# Changes to a minibinder for a Burkholderiales alpha/beta hydrolase

The binder covers an exposed beta strand, with its neighboring loops and helices, on an alpha/beta hydrolase family protein from Burkholderiales. This surface mixes nonpolar side chains with backbone groups open to hydrogen bonding.

Target: MARQILFIDGVGGKRYMRGALVRYFERHGYTVHCFDYLASRQSLDAIKQNLMHALSQAAQRGEYSVIGYSFGGVLLRMLWNEISSAAIQPSKVVLLASPIGAMRLGARLRDWRIYRLLCGECGQFAADRAQMATLTMPTVPTACVYGTWPWLGALGILFGFGFAHDGMVAAQEAAPPAPWPAIAVSASHAFIPSNPMALDAIGNWLTATH

Starting minibinder, 66 residues: MSYRERADREIRRRGLVYNEYRFSDEPAPNQYVIVRRSRRDRRRLYVSYRDGRLYLYDDSFRLIES

This is the structural model for those sequences.
């Protein structure tokens, strides 16, 4: 079977932002399947049910890895107990610029009409400290790759990349707790899926013996 | 001396070069930062800094120096 990756996109993620990631891994012998959702139109429960189906399909195709980008990593963690109980979990995970705990900027923006409209229930979950605290880390080899360059905020404002401007990069600079590896790259939140150092770090993690 | 400054000193002592990003100011023993053996070396290695020691890893995340 070909090596496969399930890429779980973030809120407001668009195909052009992940194209470099897909090409990178296809050139390295992976088949990349992408999971998208519309946080502005779908309930969180509907998104989770659809992701559960995508994870089941990936497991049926064989061994697979997951890259959870931004809120996509949160979605994976919400489902982790269920996929582990069903024995359909991926063999490895990379959380890419994914909030580990509640986003402070989200907590400040959660009552704004624009934030609620664009991010829906996903944004409310990410802003909720009590709910985010219920999420555990995946129980398979997992690394966190994150960006440290605030350029993302200014560009997001200028180009109107939906909730990419929620300061998510700046709010997500906290590394995961030990013992999970936290791999820092010089990248902004919106562009980290196309950053060469981030892509190399992900590839190195996915091919490493753990 | 701060956590980052101590890590920077160990990086310099070993002749390593940060790729672009340094360690954070706050202690982060699970943080891995990308380095190279020299400015001309394109191979990317990873380092972590914990307990006052620098741990160097290859591109398969195997410890090669401590």
């Amino acid at each position: 079977m070909a090596r496969q990756i399930l890429f779980i996109d973030g809120v407001g993620g668009k195909r052009y932002m992940r194209g470099a990631l897909v090409r990178y891994f296809e050139r390295h012998g992976y088949t990349v399947h992408c999971f998208d959702y519309l946080a502005s139109r779908q309930s969180l429960d509907a998104i989770k049910q659809n992701l559960m189906h995508a994870l089941s399909q990936a497991a049926q195709r064989g061994e697979y890895s997951v890259i959870g980008y931004s809120f996509g990593g949160v979605l994976l963690r919400m489902l982790w107990n269920e996929i582990s109980s069903a024995a359909i979990q991926p063999s490895k995970v990379v959380l890419l610029a994914s909030p580990i705990g509640a986003m402070r900027l989200g907590a400040r923006l959660r009552d704004w009409r624009i934030y609620r409209l664009l991010c829906g229930e996903c944004g409310q979950f990410a802003a909720d400290r009590a709910q985010m605290a219920t999420l555990t880390m995946p129980t398979v080899p997992t690394a966190c790759v994150y960006g440290t360059w605030p350029w993302l905020g200014a560009l997001g404002i200028l180009f109107g990349f939906g909730f990419a401007h929620d300061g998510m990069v700046a709010a997500q600079e906290a590394a995961p707790p030990a013992p999970w590896p936290a791999i820092a790259v010089s990248a902004s939140h919106a562009f980290i899926p196309s950053n060469p150092m981030a892509l190399d770090a992900i590839g190195n993690w996915l091919t490493a013996t753990h | 001396m701060s956590y980052r400054e101590r890590a920077d000193r160990e990086i310099r002592r070993r002749g390593l070069v940060y790729n672009e990003y340094r360690f954070s100011d706050e202690p982060a023993p699970n943080q891995y930062v990308i380095v190279r053996r020299s400015r001309r070396d394109r191979r990317r290695l990873y380092v972590s800094y914990r307990d006052g020691r620098l741990y160097l890893y290859d591109d398969s995340f195997r410890l090669i120096e401590s």

All structures and binding effects described here are computed rather than measured. Each design is made from, and compared with, the best one so far, called the working design.

## N30I and S60Y

Binder loop residue N30 hydrogen-bonds to the backbone of target P176, W180 and A182, while S60 grazes target A208. The predicted effect of the pair on binding is unfavorable. No reliable pose emerges. Losing the N30 amide may be responsible, though the changes are not separated.

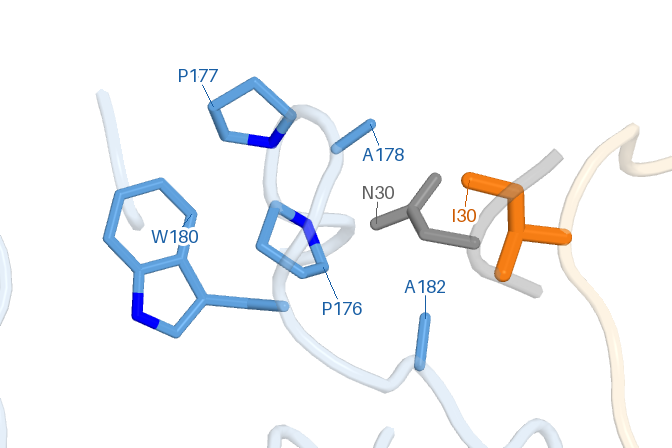
N30I, with the old side chain gray, the new one orange, and target P176, A178, W180 and A182 blue. Only one of the repeated predictions is pictured each time, with dashes for its possible hydrogen bonds; the description keeps to bonds found in a majority of the models.

## F61L

F61, in a binder loop, rests against target I183, N204 and W205. Swapping in leucine is expected to weaken binding. The binder's placement becomes uncertain, perhaps because leucine covers less of this patch than a flat ring.

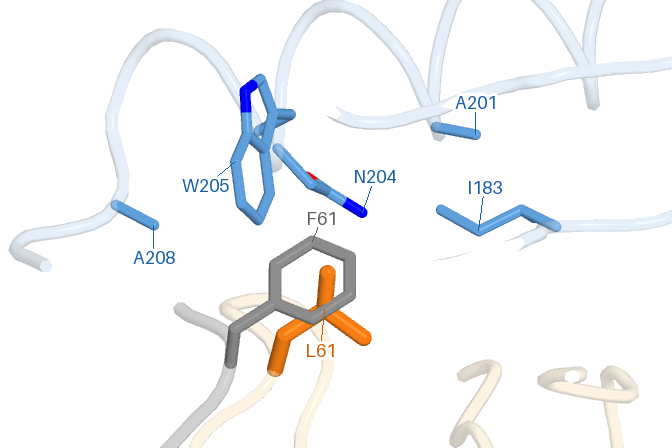
F61L beside target I183, N204 and W205.

## Y32L

Y32, on the binder's first strand, lies against target P181 and I183 and pairs its backbone with target A182 and A184. By the model's reckoning, the Y32L variant binds far more strongly, and it becomes the working design. Leucine keeps these contacts, and binder I34 now reaches target I183. A smaller aliphatic side chain probably lets the strands settle together.

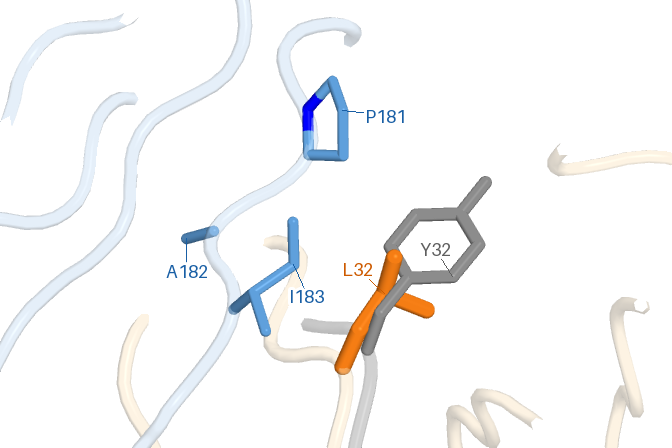
Y32L beside target P181, A182 and I183.

## Q31W

Binder loop residue Q31 hydrogen-bonds to target Y146. The computed call on tryptophan here is strongly unfavorable. There is no trustworthy pose, but the bulky ring plausibly crowds the site as well as removing the amide.

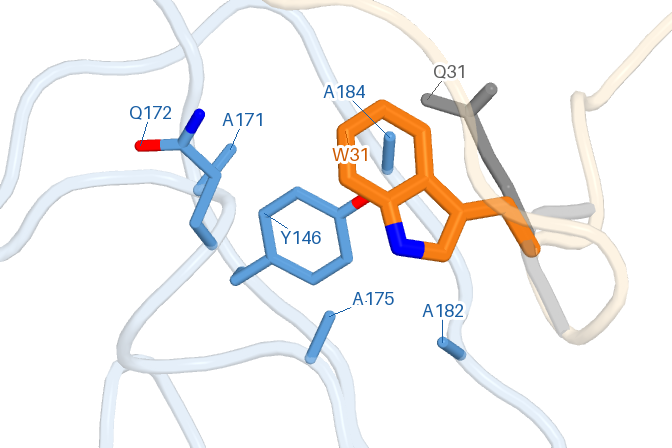
Q31W near target Y146, A175, A182 and A184.

## E20H and P29M

Binder loop residue E20 leans on target S186, while P29 skims target A175, P176, P177 and A182. Changing both is predicted to leave a much weaker binder. The model cannot place it with confidence, possibly because the loop loses proline's stiffness.

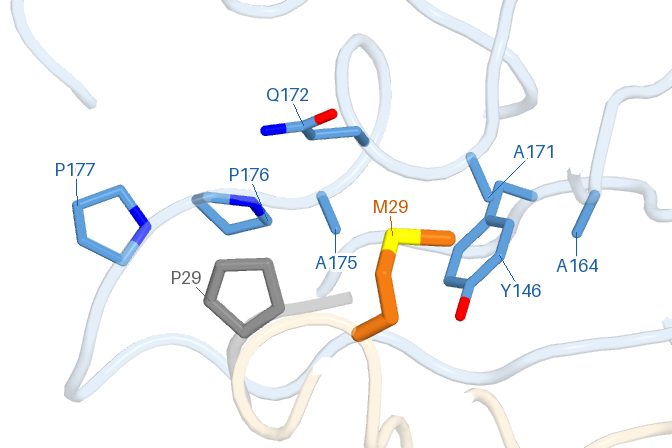
P29M, laid onto the working design's pose, near target A175, P176 and P177.

## D59Q

D59, in a binder loop, only brushes target N204. The model rates D59Q about as good a binder as the working design, and the change is not kept. Glutamine makes fuller contact with target N204, which apparently adds little.

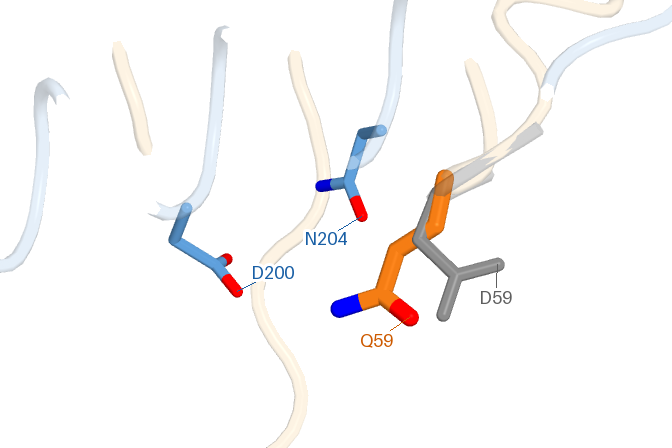
D59Q beside target D200 and N204.

## P29S

Binder P29, at the fringe of the target's A175 to P177 loop, now changes alone. The predicted effect is strongly unfavorable. Serine just reaches target A178, and binder Q31 loses its hydrogen bond to target Y146. Proline's value probably lies in shaping the loop and positioning its neighbors.

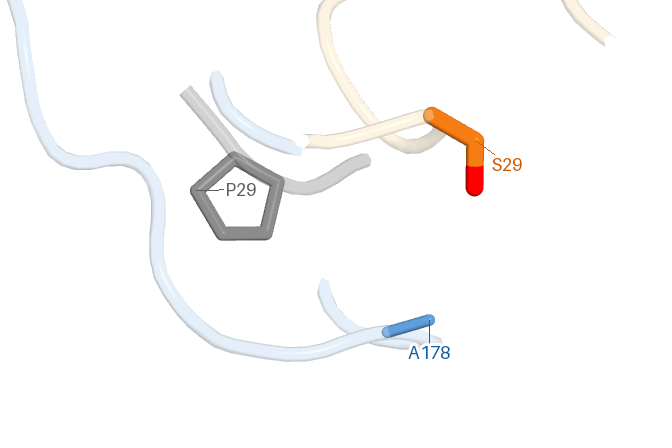
P29S near target A178, with the old binder laid onto the new pose.

## Y21F

Binder loop residue Y21 sits against target T148 and A184. Swapping in phenylalanine, which removes only the hydroxyl, is expected to weaken binding. The ring meets the same residues, so the contacts do not explain the loss.

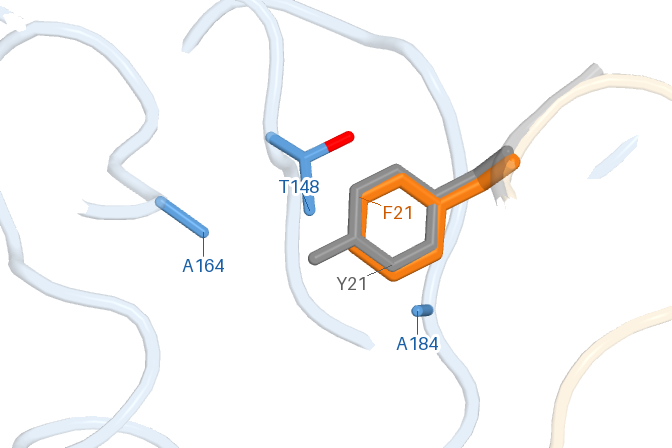
Y21F beside target T148, A164 and A184.

## F61T

Threonine replaces the binder ring that covers target I183, N204 and W205. In the model, this variant binds far more weakly than the working design. It has no dependable pose. Taken with F61L, this suggests the patch needs a large nonpolar side chain.

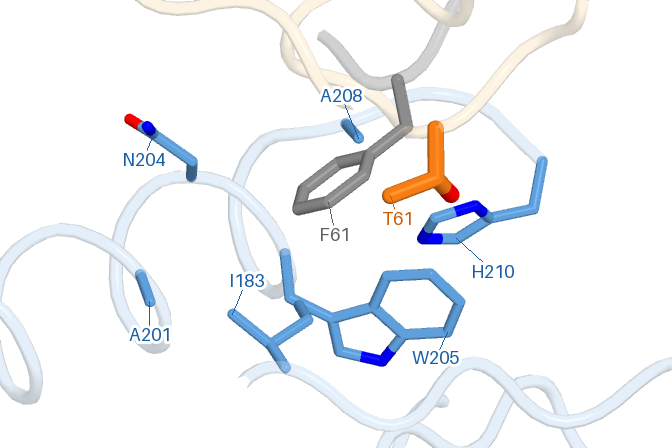
F61T near target I183, A201, N204 and W205.

## Y21K and N30F

Binder Y21 contacts target T148 and A184, while N30 touches target A178 and bonds to the backbone of target W180 and A182. The computed verdict on the pair is strongly unfavorable. The pose is unresolved. Phenylalanine cannot replace the amide's hydrogen bonding, although the new charge may also contribute.

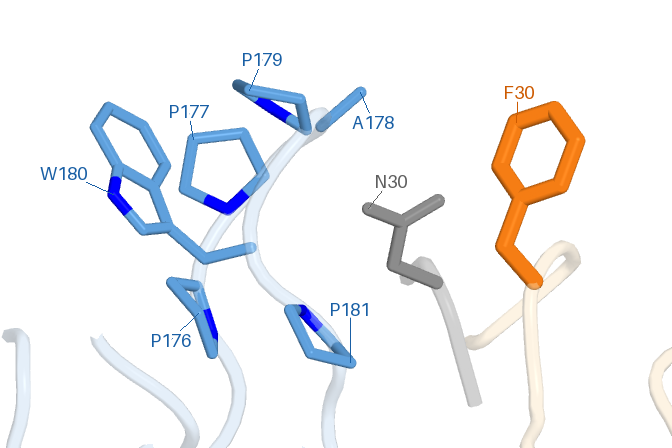
N30F, laid onto the working design's pose, along target P176 to P181.

## N30L and Q31M

These adjacent binder amides bond to the target's W180 backbone and to target Y146, respectively. Swapping in two nonpolar residues is predicted to weaken binding greatly. No convincing complex results, suggesting that roughly matching size cannot substitute for polar groups here.

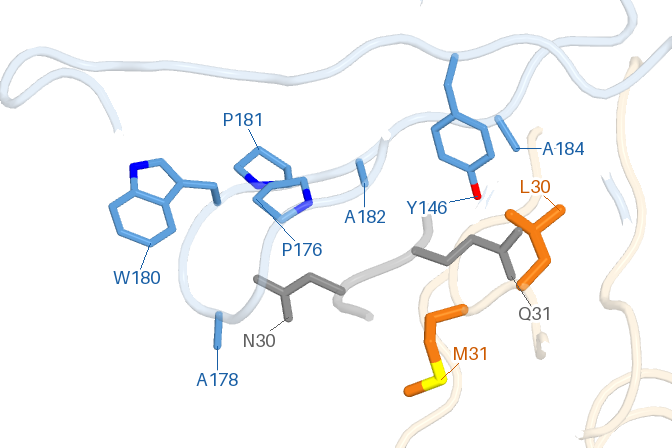
N30L and Q31M, laid onto the working design's pose, near target Y146, W180 and A182.

## L32I

Binder L32 nestles against target P181 and I183 where the strands pair. By the model's estimate, the isoleucine variant is a far weaker binder. Its position is uncertain. Since the two residues are isomers, shape is the likely cause, with branching next to the backbone fitting poorly.

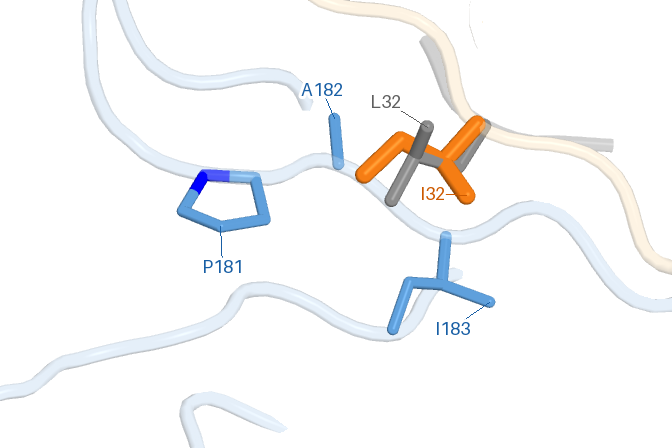
L32I beside target P181, A182 and I183.

## E20K and N30D

Binder E20 touches target S186, and N30 bonds to the backbone of target W180 and A182. The prediction for these two changes is strongly unfavorable. The model finds no firm placement. Aspartate's side chain cannot donate a hydrogen bond to a backbone carbonyl, a plausible cause, though the charge reversal at position 20 may share the blame.

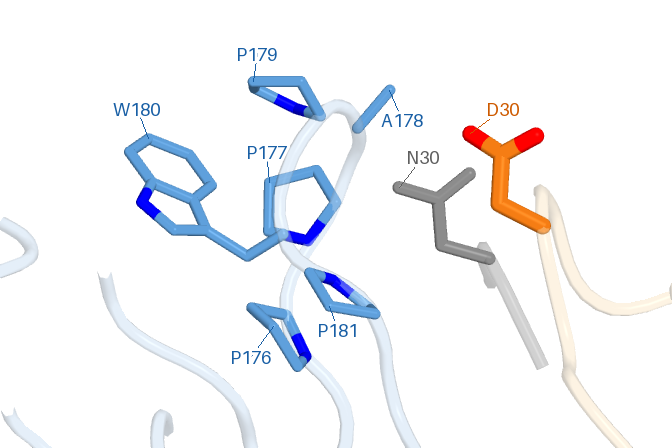
N30D, laid onto the working design's pose, along target P176 to P181.

## Q31A

Alanine trims the binder side chain that bonds to target Y146. The swap is expected to leave a weaker binder. A31 makes only glancing contact with target Y146 and A182, so the loss probably reflects glutamine's reach or its hydrogen bond.

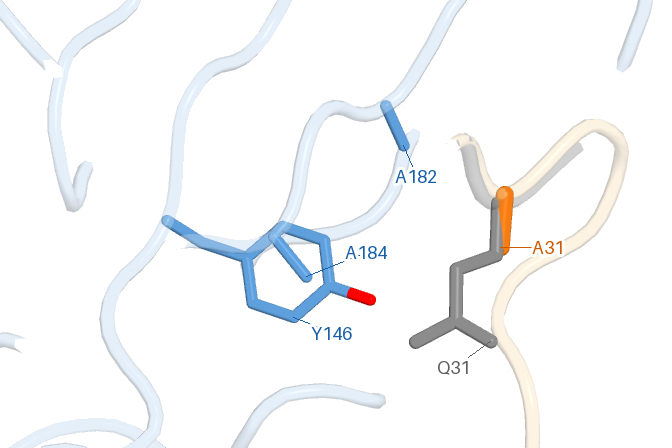
Q31A beside target Y146, A182 and A184.

## Y21A and D59L

Binder Y21 lies on target T148 and A184, and D59 grazes target N204. The model rates this variant a stronger binder, and both changes join Y32L in the working design. A21 contacts target A184 and V185, L59 still only grazes target N204, and binder I34 leaves target I183. Alanine may fit closer to the target strand, but neither change can be credited alone.

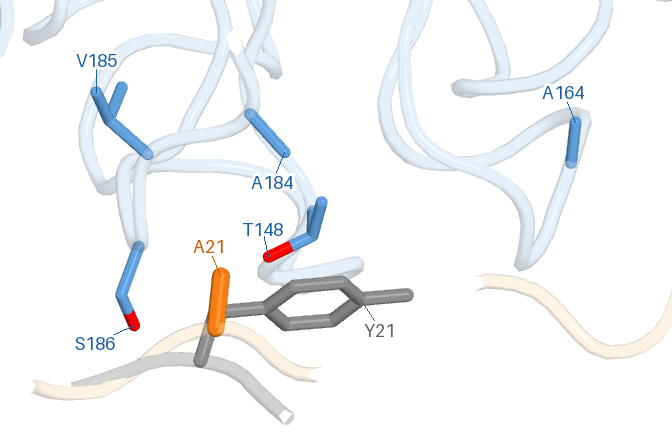
Y21A near target T148, A184 and V185.

## E20G

Glycine removes the binder side chain resting on target S186. The computed call is favorable, and the change is kept. G20 hardly meets target S186, but binder E26 gains contact with target Q172, and binder P27 with target Y146 and A171. Meanwhile, N30 loses its backbone bond to target A182, and Q31 its bond to target Y146. Glycine's flexibility may let the loop shift, trading hydrogen bonds for broader packing.

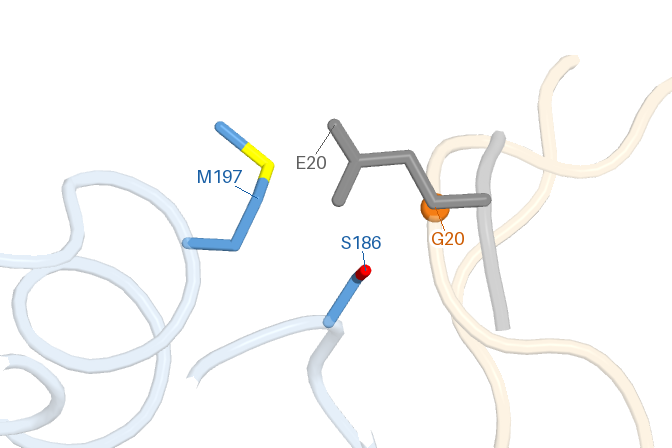
E20G near target S186 and M197.

## E20G, Y21A, Y32L and D59L together

The best design carries these four changes and is predicted to bind far more strongly than the start, with a confidently modelled interface.

Final sequence: MSYRERADREIRRRGLVYNGARFSDEPAPNQLVIVRRSRRDRRRLYVSYRDGRLYLYDLSFRLIES

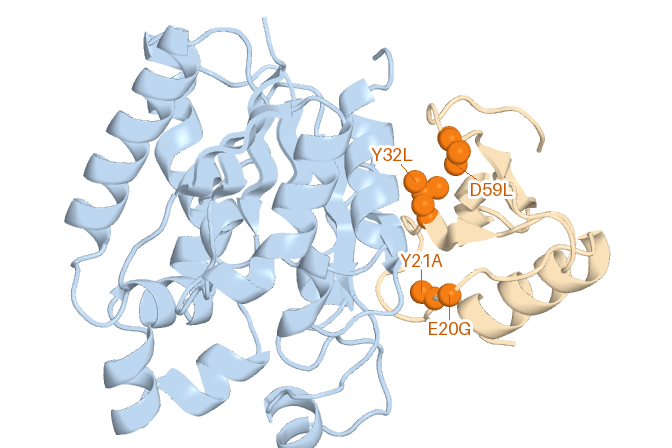
The final complex, with the target pale blue, the binder pale orange, and side chains that differ from the start as orange spheres.

The predictions favor a binder strand paired with target A182 and A184, with leucine at binder position 32 against target P181 and I183. They also favor an aromatic F61 over target I183, N204 and W205, and a loop holding P29, N30 and Q31. The N30 amide bonds to the backbone of target P176 and W180, though it is never changed alone, and the Q31 hydrogen bond is absent from the final complex.

Around this core, binder Y46 hydrogen-bonds to target N204, R44 forms a salt bridge with target D200, I34 meets target M197, and E26 and P27 lie against target Q172. None of these is varied. At the edges, the predictions favor glycine at binder position 20, and alanine at 21 in combination with leucine at 59.

The choices they disfavor in the binder are tyrosine or isoleucine at 32, leucine or threonine at 61, serine at 29, phenylalanine at 21, and replacing the amides at 30 and 31.